Side chain substitutions in a minibinder against methylmalonyl-CoA epimerase

The starting design is a 70-residue minibinder with three helices, modelled against a bacterial methylmalonyl-CoA epimerase. Its second helix supplies most of the nonpolar contact, with the other two helping on either side.

Target sequence: MVKKVDHIAIAVKDIEQATTFYKQLGLDVSAVEEVPDQKVRVAFIPIGETHIELVEPMSKDSPISAFLEKRGEGLHHICLETDQIDHTVEHLQEQGVRMIDKSPRTGSRQTRIAFVHPKANAGVLTELVEHPDDKQSH

Starting binder sequence: GRYISRSDFVRLQRYLSDLFRERKKKKGKDDDDDDDDLFILLSIFFVYFRSIPPDGDIDMDDFLDIIDNI

Computed backbone of the complex, before any changes:
């Protein structure tokens, strides 16, 4: 079932300003990376087995600009890791949870993912992820 | 199966962003459900697009399933 928080994404207006808080906490912040296709700048903050991702729009065309206009700065989505994504998705549907994905789909790096509708989780877009089992031995 | 190129998907995202902004400028209607669906779609497509390998195309069935289930 769900094992951990894989990551938390936060939409921000100014990524350099937003990283200040995390540096003051003593955390490592990655270099800022550009994602031109999505018109965003991102920074990663590893914390234990999870990470925080800060996302800043580069232009009004970015989907993150739409988020900022609707919600302001704040939580964009969370991603939860499960070791049994088929069972997790099936169970949520049996419980009447509103799902965007009724079965998992393939993500990058051979992951499998599924989206939970934001209305099922207090307006928060929730992603489920299963990482490939490359530790089968031992 | 049918595929959407990454560049076509980015153009679609731009179109949807412009549509969202146009609807935000148009007041006079209390019609939050329409704005919520477009907002949710933009959010999901952002996450979905970043999950696809850089050299991969977008599966049309994935795209349509997301739209149908919003």
């Amino acid at each position: 079932m769900v094992k951990k928080v894989d990551h938390i994404a936060i939409a921000v207006k100014d990524i350099e300003q937003a990283t200040t808080f995390y540096k003051q906490l003593g955390l490592d912040v990655s270099a800022v990376e550009e994602v031109p296709d999505q018109k965003v700048r991102v920074a990663f903050i590893p914390i234990g087995e999870t990470h925080i991702e800060l996302v800043e729009p580069m232009s009004k065309d970015s989907p993150i600009s739409a988020f900022l206009e609707k919600r302001g700065e704040g939580l964009h989505h969370i991603c939860l890791e499960t070791d049994q994504i088929d069972h997790t998705v099936e169970h949520l549907q049996e419980q009447g949870v509103r799902m965007i994905d009724k079965s998992p789909r393939t993500g990058s790096r051979q992951t499998r993912i599924a989206f939970v509708h934001p209305k099922a989780n207090a307006g928060v877009l929730t992603e489920l992820v299963e990482h490939p089992d490359d530790k089968q031995s031992h | 199966g049918r595929y959407i190129s990454r560049s076509d998907f980015v153009r679609l995202q731009r179109y949807l962003s412009d549509l969202f902004r146009e609807r935000k400028k148009k007041k006079g209607k209390d019609d939050d459900d329409d704005d919520d669906d477009l907002f949710i779609l933009l959010s999901i497509f952002f996450v979905y697009f970043r999950s696809i390998p850089p050299d991969g195309d977008i599966d049309m069935d994935d795209f349509l399933d997301i739209i149908d289930n919003i």

On the binder's second helix, Phe46 sits among target Gln38, Val40, Val55, Pro63, Ile64 and His76, while Ile44, Val47 and Tyr48 gather around target Phe115. The first helix makes polar contacts with target Asp37, Gln38 and Asp61, and the third lies against target Ile100 and Arg105.

Every structure and every effect on binding described here is a computational prediction, not a measurement. Each round alters the best design so far, called the reference, and only a variant that outperforms it is carried forward.

Round 1 changes Arg6 to Asn and Gln13 to Thr, and the prediction is reduced binding. In the reference, these first-helix residues form a salt bridge with target Asp37 and a hydrogen bond with target Gln38, respectively. The shorter replacements may fail to reach those partners, but the variant cannot be placed reliably on the target, so its contacts are unknown.

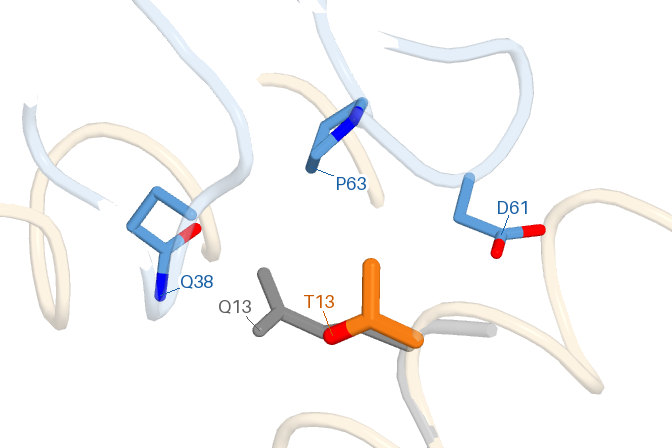
Gln13 to Thr, with the old side chain in gray, the new one in orange and target Gln38, Asp61 and Pro63 in blue. The close-ups each come from a single predicted structure, whose polar contacts are dashed; the text goes by what most predictions agree on, which may be fewer bonds.

With Ile40 changed to Ala and Phe46 to Gln in round 2, the binder is predicted to fall far short of the reference. Ile40 normally touches target Pro118, and Phe46 fills the largely nonpolar site around target Val40 and Ile64. The variant has no dependable bound model. Putting a polar amide in place of the enclosed ring is the likelier cause, although this round does not separate the two substitutions.

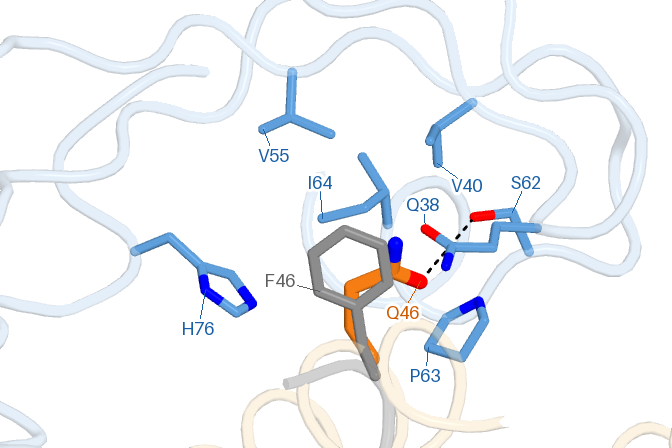
Phe46 to Gln among target Gln38, Val40, Val55, Pro63, Ile64 and His76.

In round 3, the computed effect of Phe39 to Met is an improvement in binding. At this second-helix position, methionine keeps the ring's contacts with target Phe67, Lys70 and Arg71 and adds target Ala66. Nearby, binder Leu42 comes to rest on target Pro63. A flexible chain may follow this helical surface better than a rigid ring does. The Met39 variant becomes the reference.

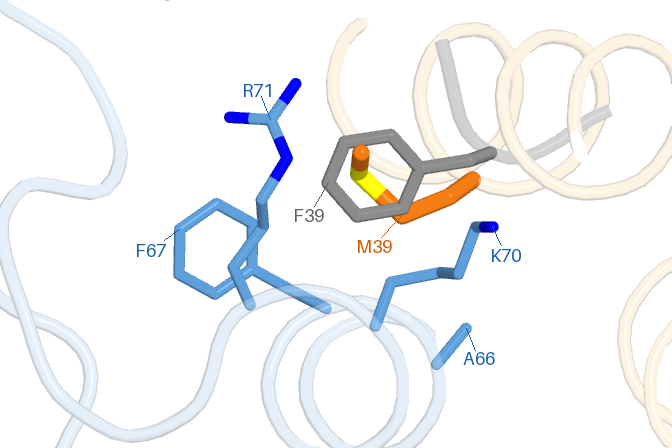
Phe39 to Met beside target Ala66, Phe67, Lys70 and Arg71.

Round 4 tests Leu42 to Ala, which is predicted to weaken binding. Alanine still touches target Pro63, but binder Gln13 and Ser17 lose their hydrogen bonds to target Gln38 and Asp61, while some contacts form elsewhere. The leucine may help seat the first helix, and it is retained.

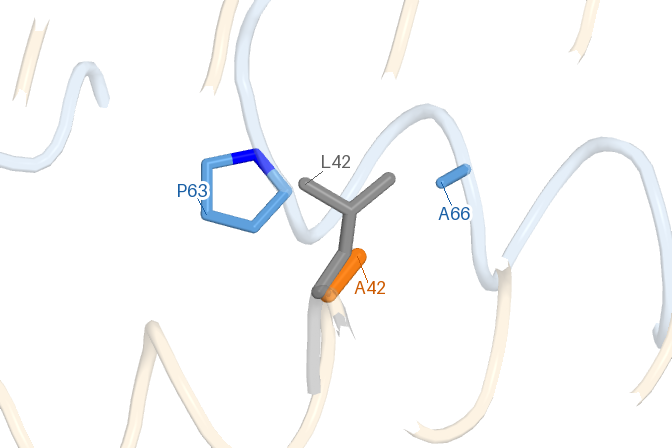
Leu42 to Ala near target Pro63 and Ala66.

Carrying Ile40 to Thr in round 5, the binder is expected to roughly match the reference. Threonine, branched like isoleucine, preserves the contact with target Pro118. This tolerance fits the idea that Phe46 matters more in round 2, although alanine at position 40 is untested alone. Ile40 stays.

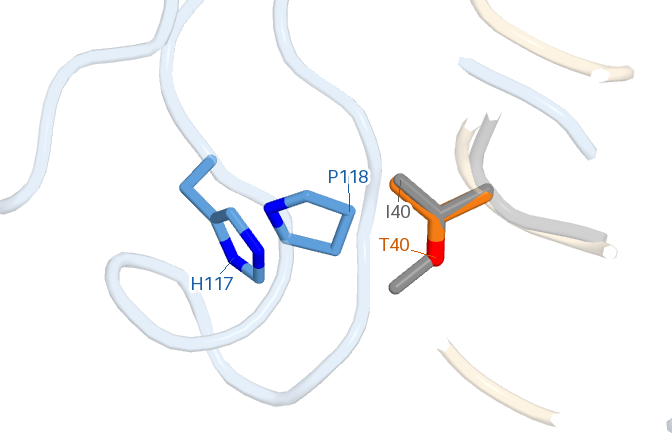
Ile40 to Thr near target His117 and Pro118.

The predicted effect of Arg50 to Lys in round 6 is about neutral. Either side chain forms a salt bridge from the second helix to target Glu53, suggesting that positive charge counts for more here than the shape of the group carrying it. The reference keeps Arg50.

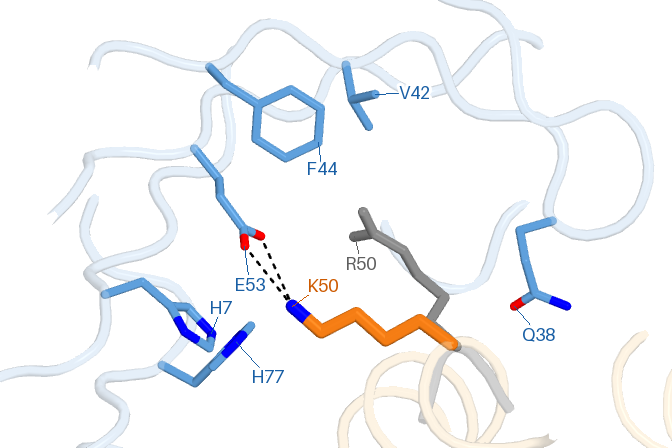
Arg50 to Lys with target Gln38, Val42, Phe44, Glu53 and His77.

Round 7 pairs Val10 to Arg with Ile66 to Glu, and the calculation points to weaker binding. Arg10 lies against target Asp37, which valine only grazes. On the third helix, Glu66 keeps isoleucine's contacts with target Ile100 and Arg105 and gains a salt bridge to the latter, but it also approaches target Asp101. Repulsion between the acids may outweigh the new bridge, though Arg10 could share the blame. Neither is kept.

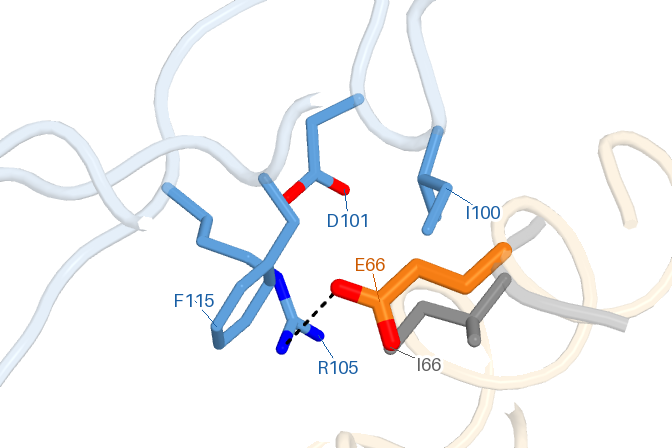
Ile66 to Glu among target Ile100, Asp101, Arg105 and Phe115.

With Phe45 to Leu and Asp65 to Asn in place in round 8, the binder is predicted to outbind the reference. Position 45 makes no lasting target contact with either residue. Asp65 only brushes target Arg105, whereas Asn65 hydrogen bonds to target Asp101 and the backbone of target Ile100. An amide can donate hydrogen bonds that a carboxylate cannot, which plausibly explains the gain, but a contribution from Leu45 cannot be excluded. Both enter the reference.

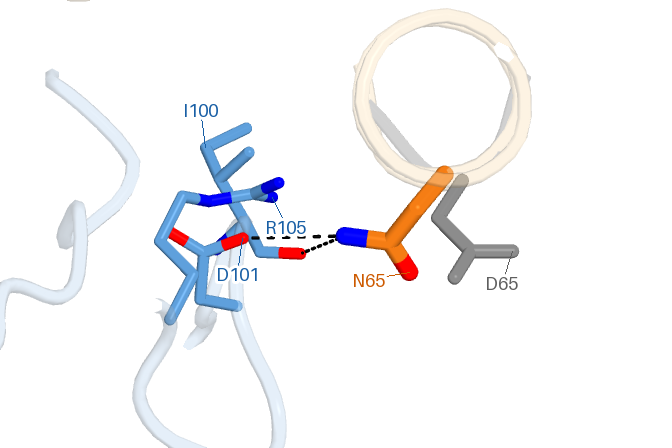
Asp65 to Asn beside target Ile100, Asp101 and Arg105.

In round 9, the modelled effect of Asp35 to Glu with Ile66 to Val is a reduction in binding. Glu35 adds a salt bridge to the existing contact with target Lys70, and Val66 still touches target Ile100. These contacts do not explain the loss, and the pair is discarded.

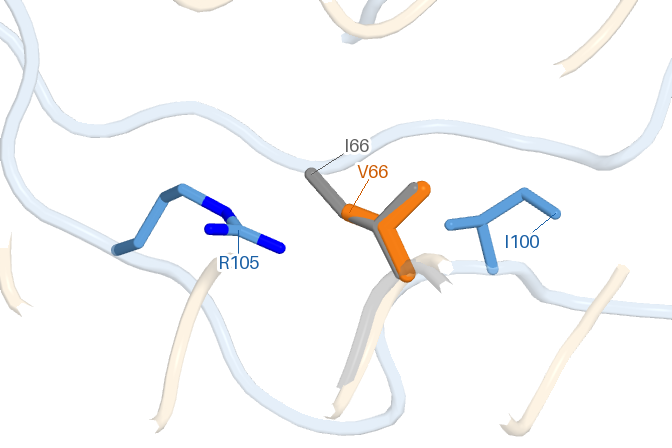
Ile66 to Val near target Ile100 and Arg105.

Round 10 examines Asn69 to Met, and predicted binding falls. Methionine touches target Ile100 and Lys102 but gives up asparagine's hydrogen bond to the Ile100 backbone. Binder Asn65 also loses its bond to target Asp101. This target loop seems to reward hydrogen bonding over added nonpolar contact, and Asn69 remains.

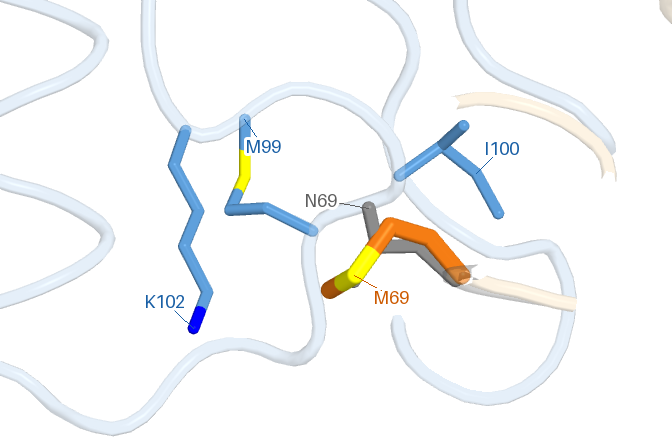
Asn69 to Met beside target Met99, Ile100 and Lys102.

With Lys24 changed to Leu in round 11, the binder appears in the model to be about level with the reference. A salt bridge from the first helix to target Glu69 gives way to simple packing against the same residue. The bridge may be worth little, or the packing may compensate. Lys24 is retained.

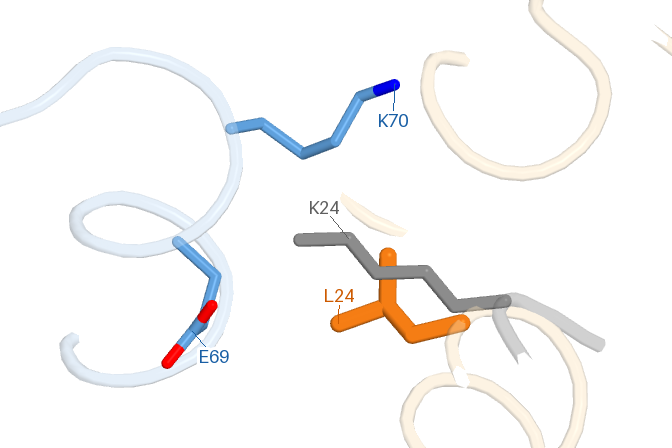
Lys24 to Leu near target Glu69 and Lys70.

Judged against the reference, the computed effect of Met39 to Phe with Arg50 to Lys in round 12 is weaker binding. Lys50 preserves the bridge to target Glu53, while Phe39 loses the contact with target Ala66. Since the lysine alone is neutral in round 6, the ring is the probable cause, in agreement with round 3. The reference is unchanged.

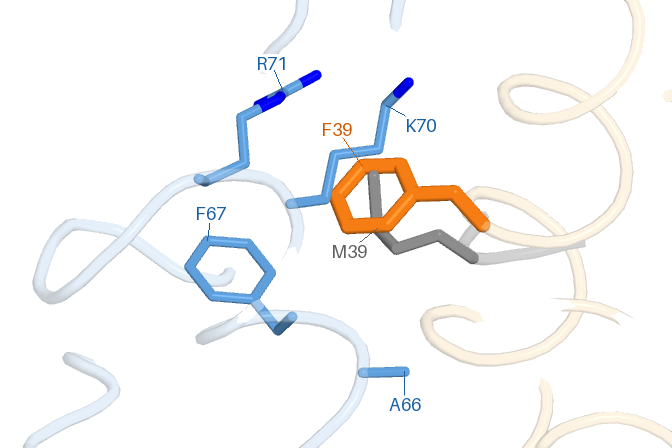
Met39 to Phe beside target Ala66, Phe67, Lys70 and Arg71.

Round 13 combines Phe46 to Ile with Ile70 to Trp, and the pair is predicted to reduce binding. Ile46 meets target Gln38, Val40, Pro63 and Ile64 as the ring does, though it may fill the space less well. At the binder's end, Trp70 makes only glancing contact and loses the backbone hydrogen bond to target Arg98. Either could be responsible, and both are dropped.

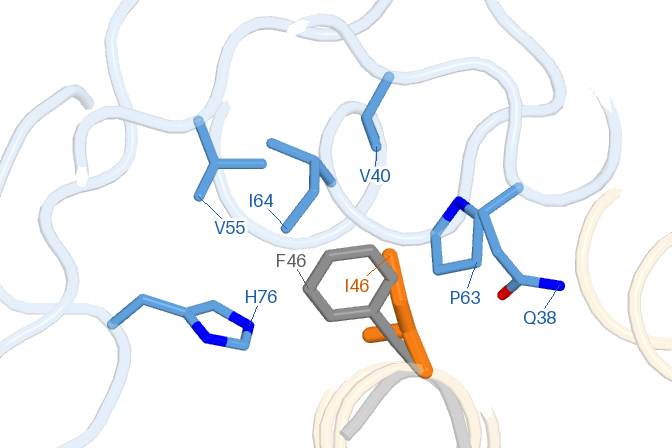
Phe46 to Ile among target Gln38, Val40, Val55, Pro63, Ile64 and His76.

With Arg14 to Tyr in round 14, the binder is predicted to do about as well as the reference. Tyrosine keeps the hydrogen bond to the backbone of target Asp37 and the contacts with target Lys39 and Asp61. Removing the charge ends both an attraction to that aspartate and a repulsion from that lysine, which may cancel. Arg14 stays.

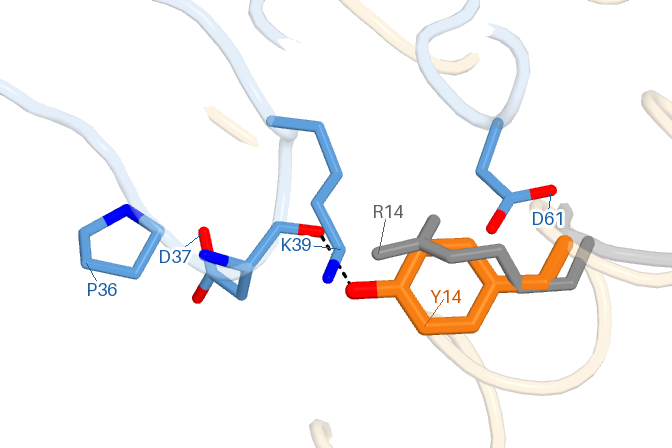
Arg14 to Tyr with target Pro36, Asp37, Lys39 and Asp61.

In round 15, the expected effect of Ser17 to Ala with Ile70 to Val is essentially neutral. Ala17 still touches target Asp61 but loses serine's hydrogen bond to its backbone. The backbone of Val70 keeps the bond to target Arg98 and adds one to target His117. The changes may offset each other or may both be minor, and neither is adopted.

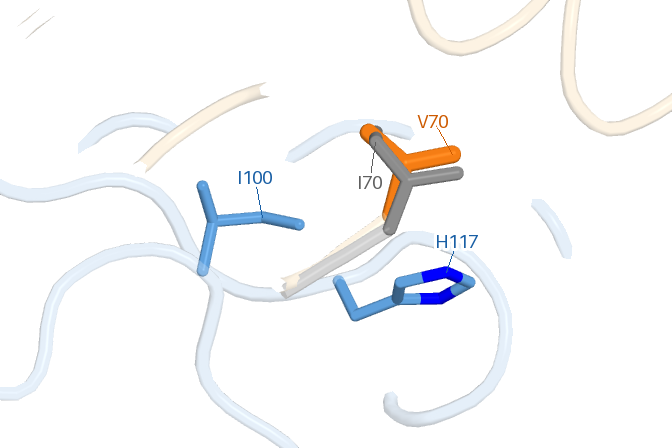
Ile70 to Val near target Ile100 and His117.

Round 16 introduces Leu42 to Phe and Val47 to Met, and the prediction is poorer binding. Phe42 reaches beyond target Pro63 to Ala66, and Met47 adds target His76 and Leu125 to valine's partners, His77 and Phe115. However, binder Arg14 and Ser17 lose contacts with target Asp61. Extra bulk on the second helix may unsettle the first, much as removing bulk seems to in round 4. The pair is not kept.

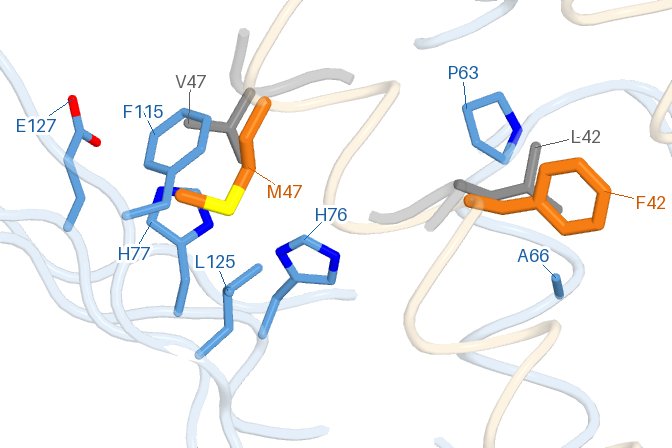
Val47 to Met and Leu42 to Phe with target Pro63, Ala66, His76, His77, Phe115 and Leu125.

With Asp36 to Glu and Phe49 to Met in round 17, the binder is predicted to bind better than the reference. Asp36 forms a salt bridge with target Lys70, whereas the longer Glu36 lies along that lysine and pairs with target Arg71. Met49 keeps the ring's contact with target Gln38 but leaves target Asp37, which gains a salt bridge from binder Arg6. Better charge pairing at either site could account for the gain, and both substitutions are kept.

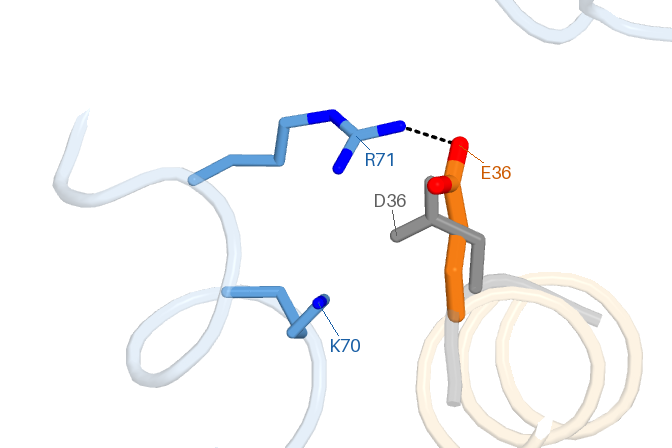
Asp36 to Glu beside target Lys70 and Arg71.

This variant is the best design overall. It carries Asp36 to Glu, Phe39 to Met, Phe45 to Leu, Phe49 to Met and Asp65 to Asn. Its interface is modelled with confidence, and its predicted binding is far better than that of the starting design.

Final binder sequence: GRYISRSDFVRLQRYLSDLFRERKKKKGKDDDDDDEDLMILLSILFVYMRSIPPDGDIDMDDFLNIIDNI

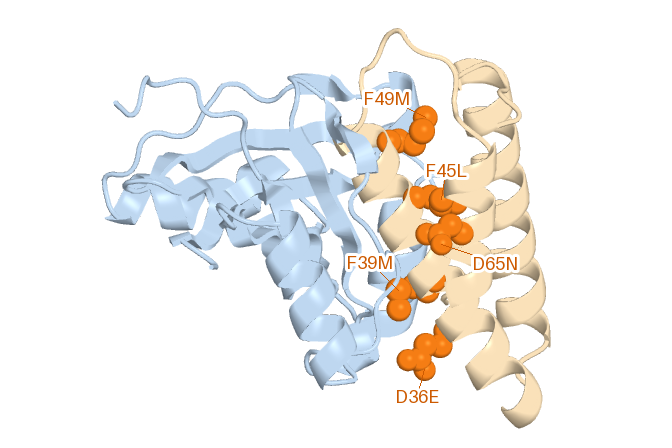
The final complex, with the target in pale blue, the binder in pale orange and side chains that differ from the start as orange spheres.

Against this target, the predictions favor a central helix with closely fitted nonpolar side chains. The clearest preference is for flexible methionine over phenylalanine at binder position 39, facing the target helix from Ala66 to Arg71. Medium-sized Leu42 and aromatic Phe46 on the binder cover the region of target Pro63, while binder Ile44, Val47 and Tyr48 surround target Phe115, though positions 44 and 48 are untested.

Around that core, the predictions favor a positive charge at binder position 50 for target Glu53, and amides at binder positions 65 and 69 for the target loop at Ile100 and Asp101. Binder Glu36, which reaches target Arg71, is favored together with Met49. Binder positions 14, 24 and 40 tolerate the alternatives tried.

The substitutions to avoid on direct computed evidence are alanine at binder position 42 and methionine at 69. Paired substitutions also argue, less firmly, against replacing the ring at 46, enlarging 42 and 47 together, shortening 6 and 13 together, or putting an acid or a smaller side chain at 66.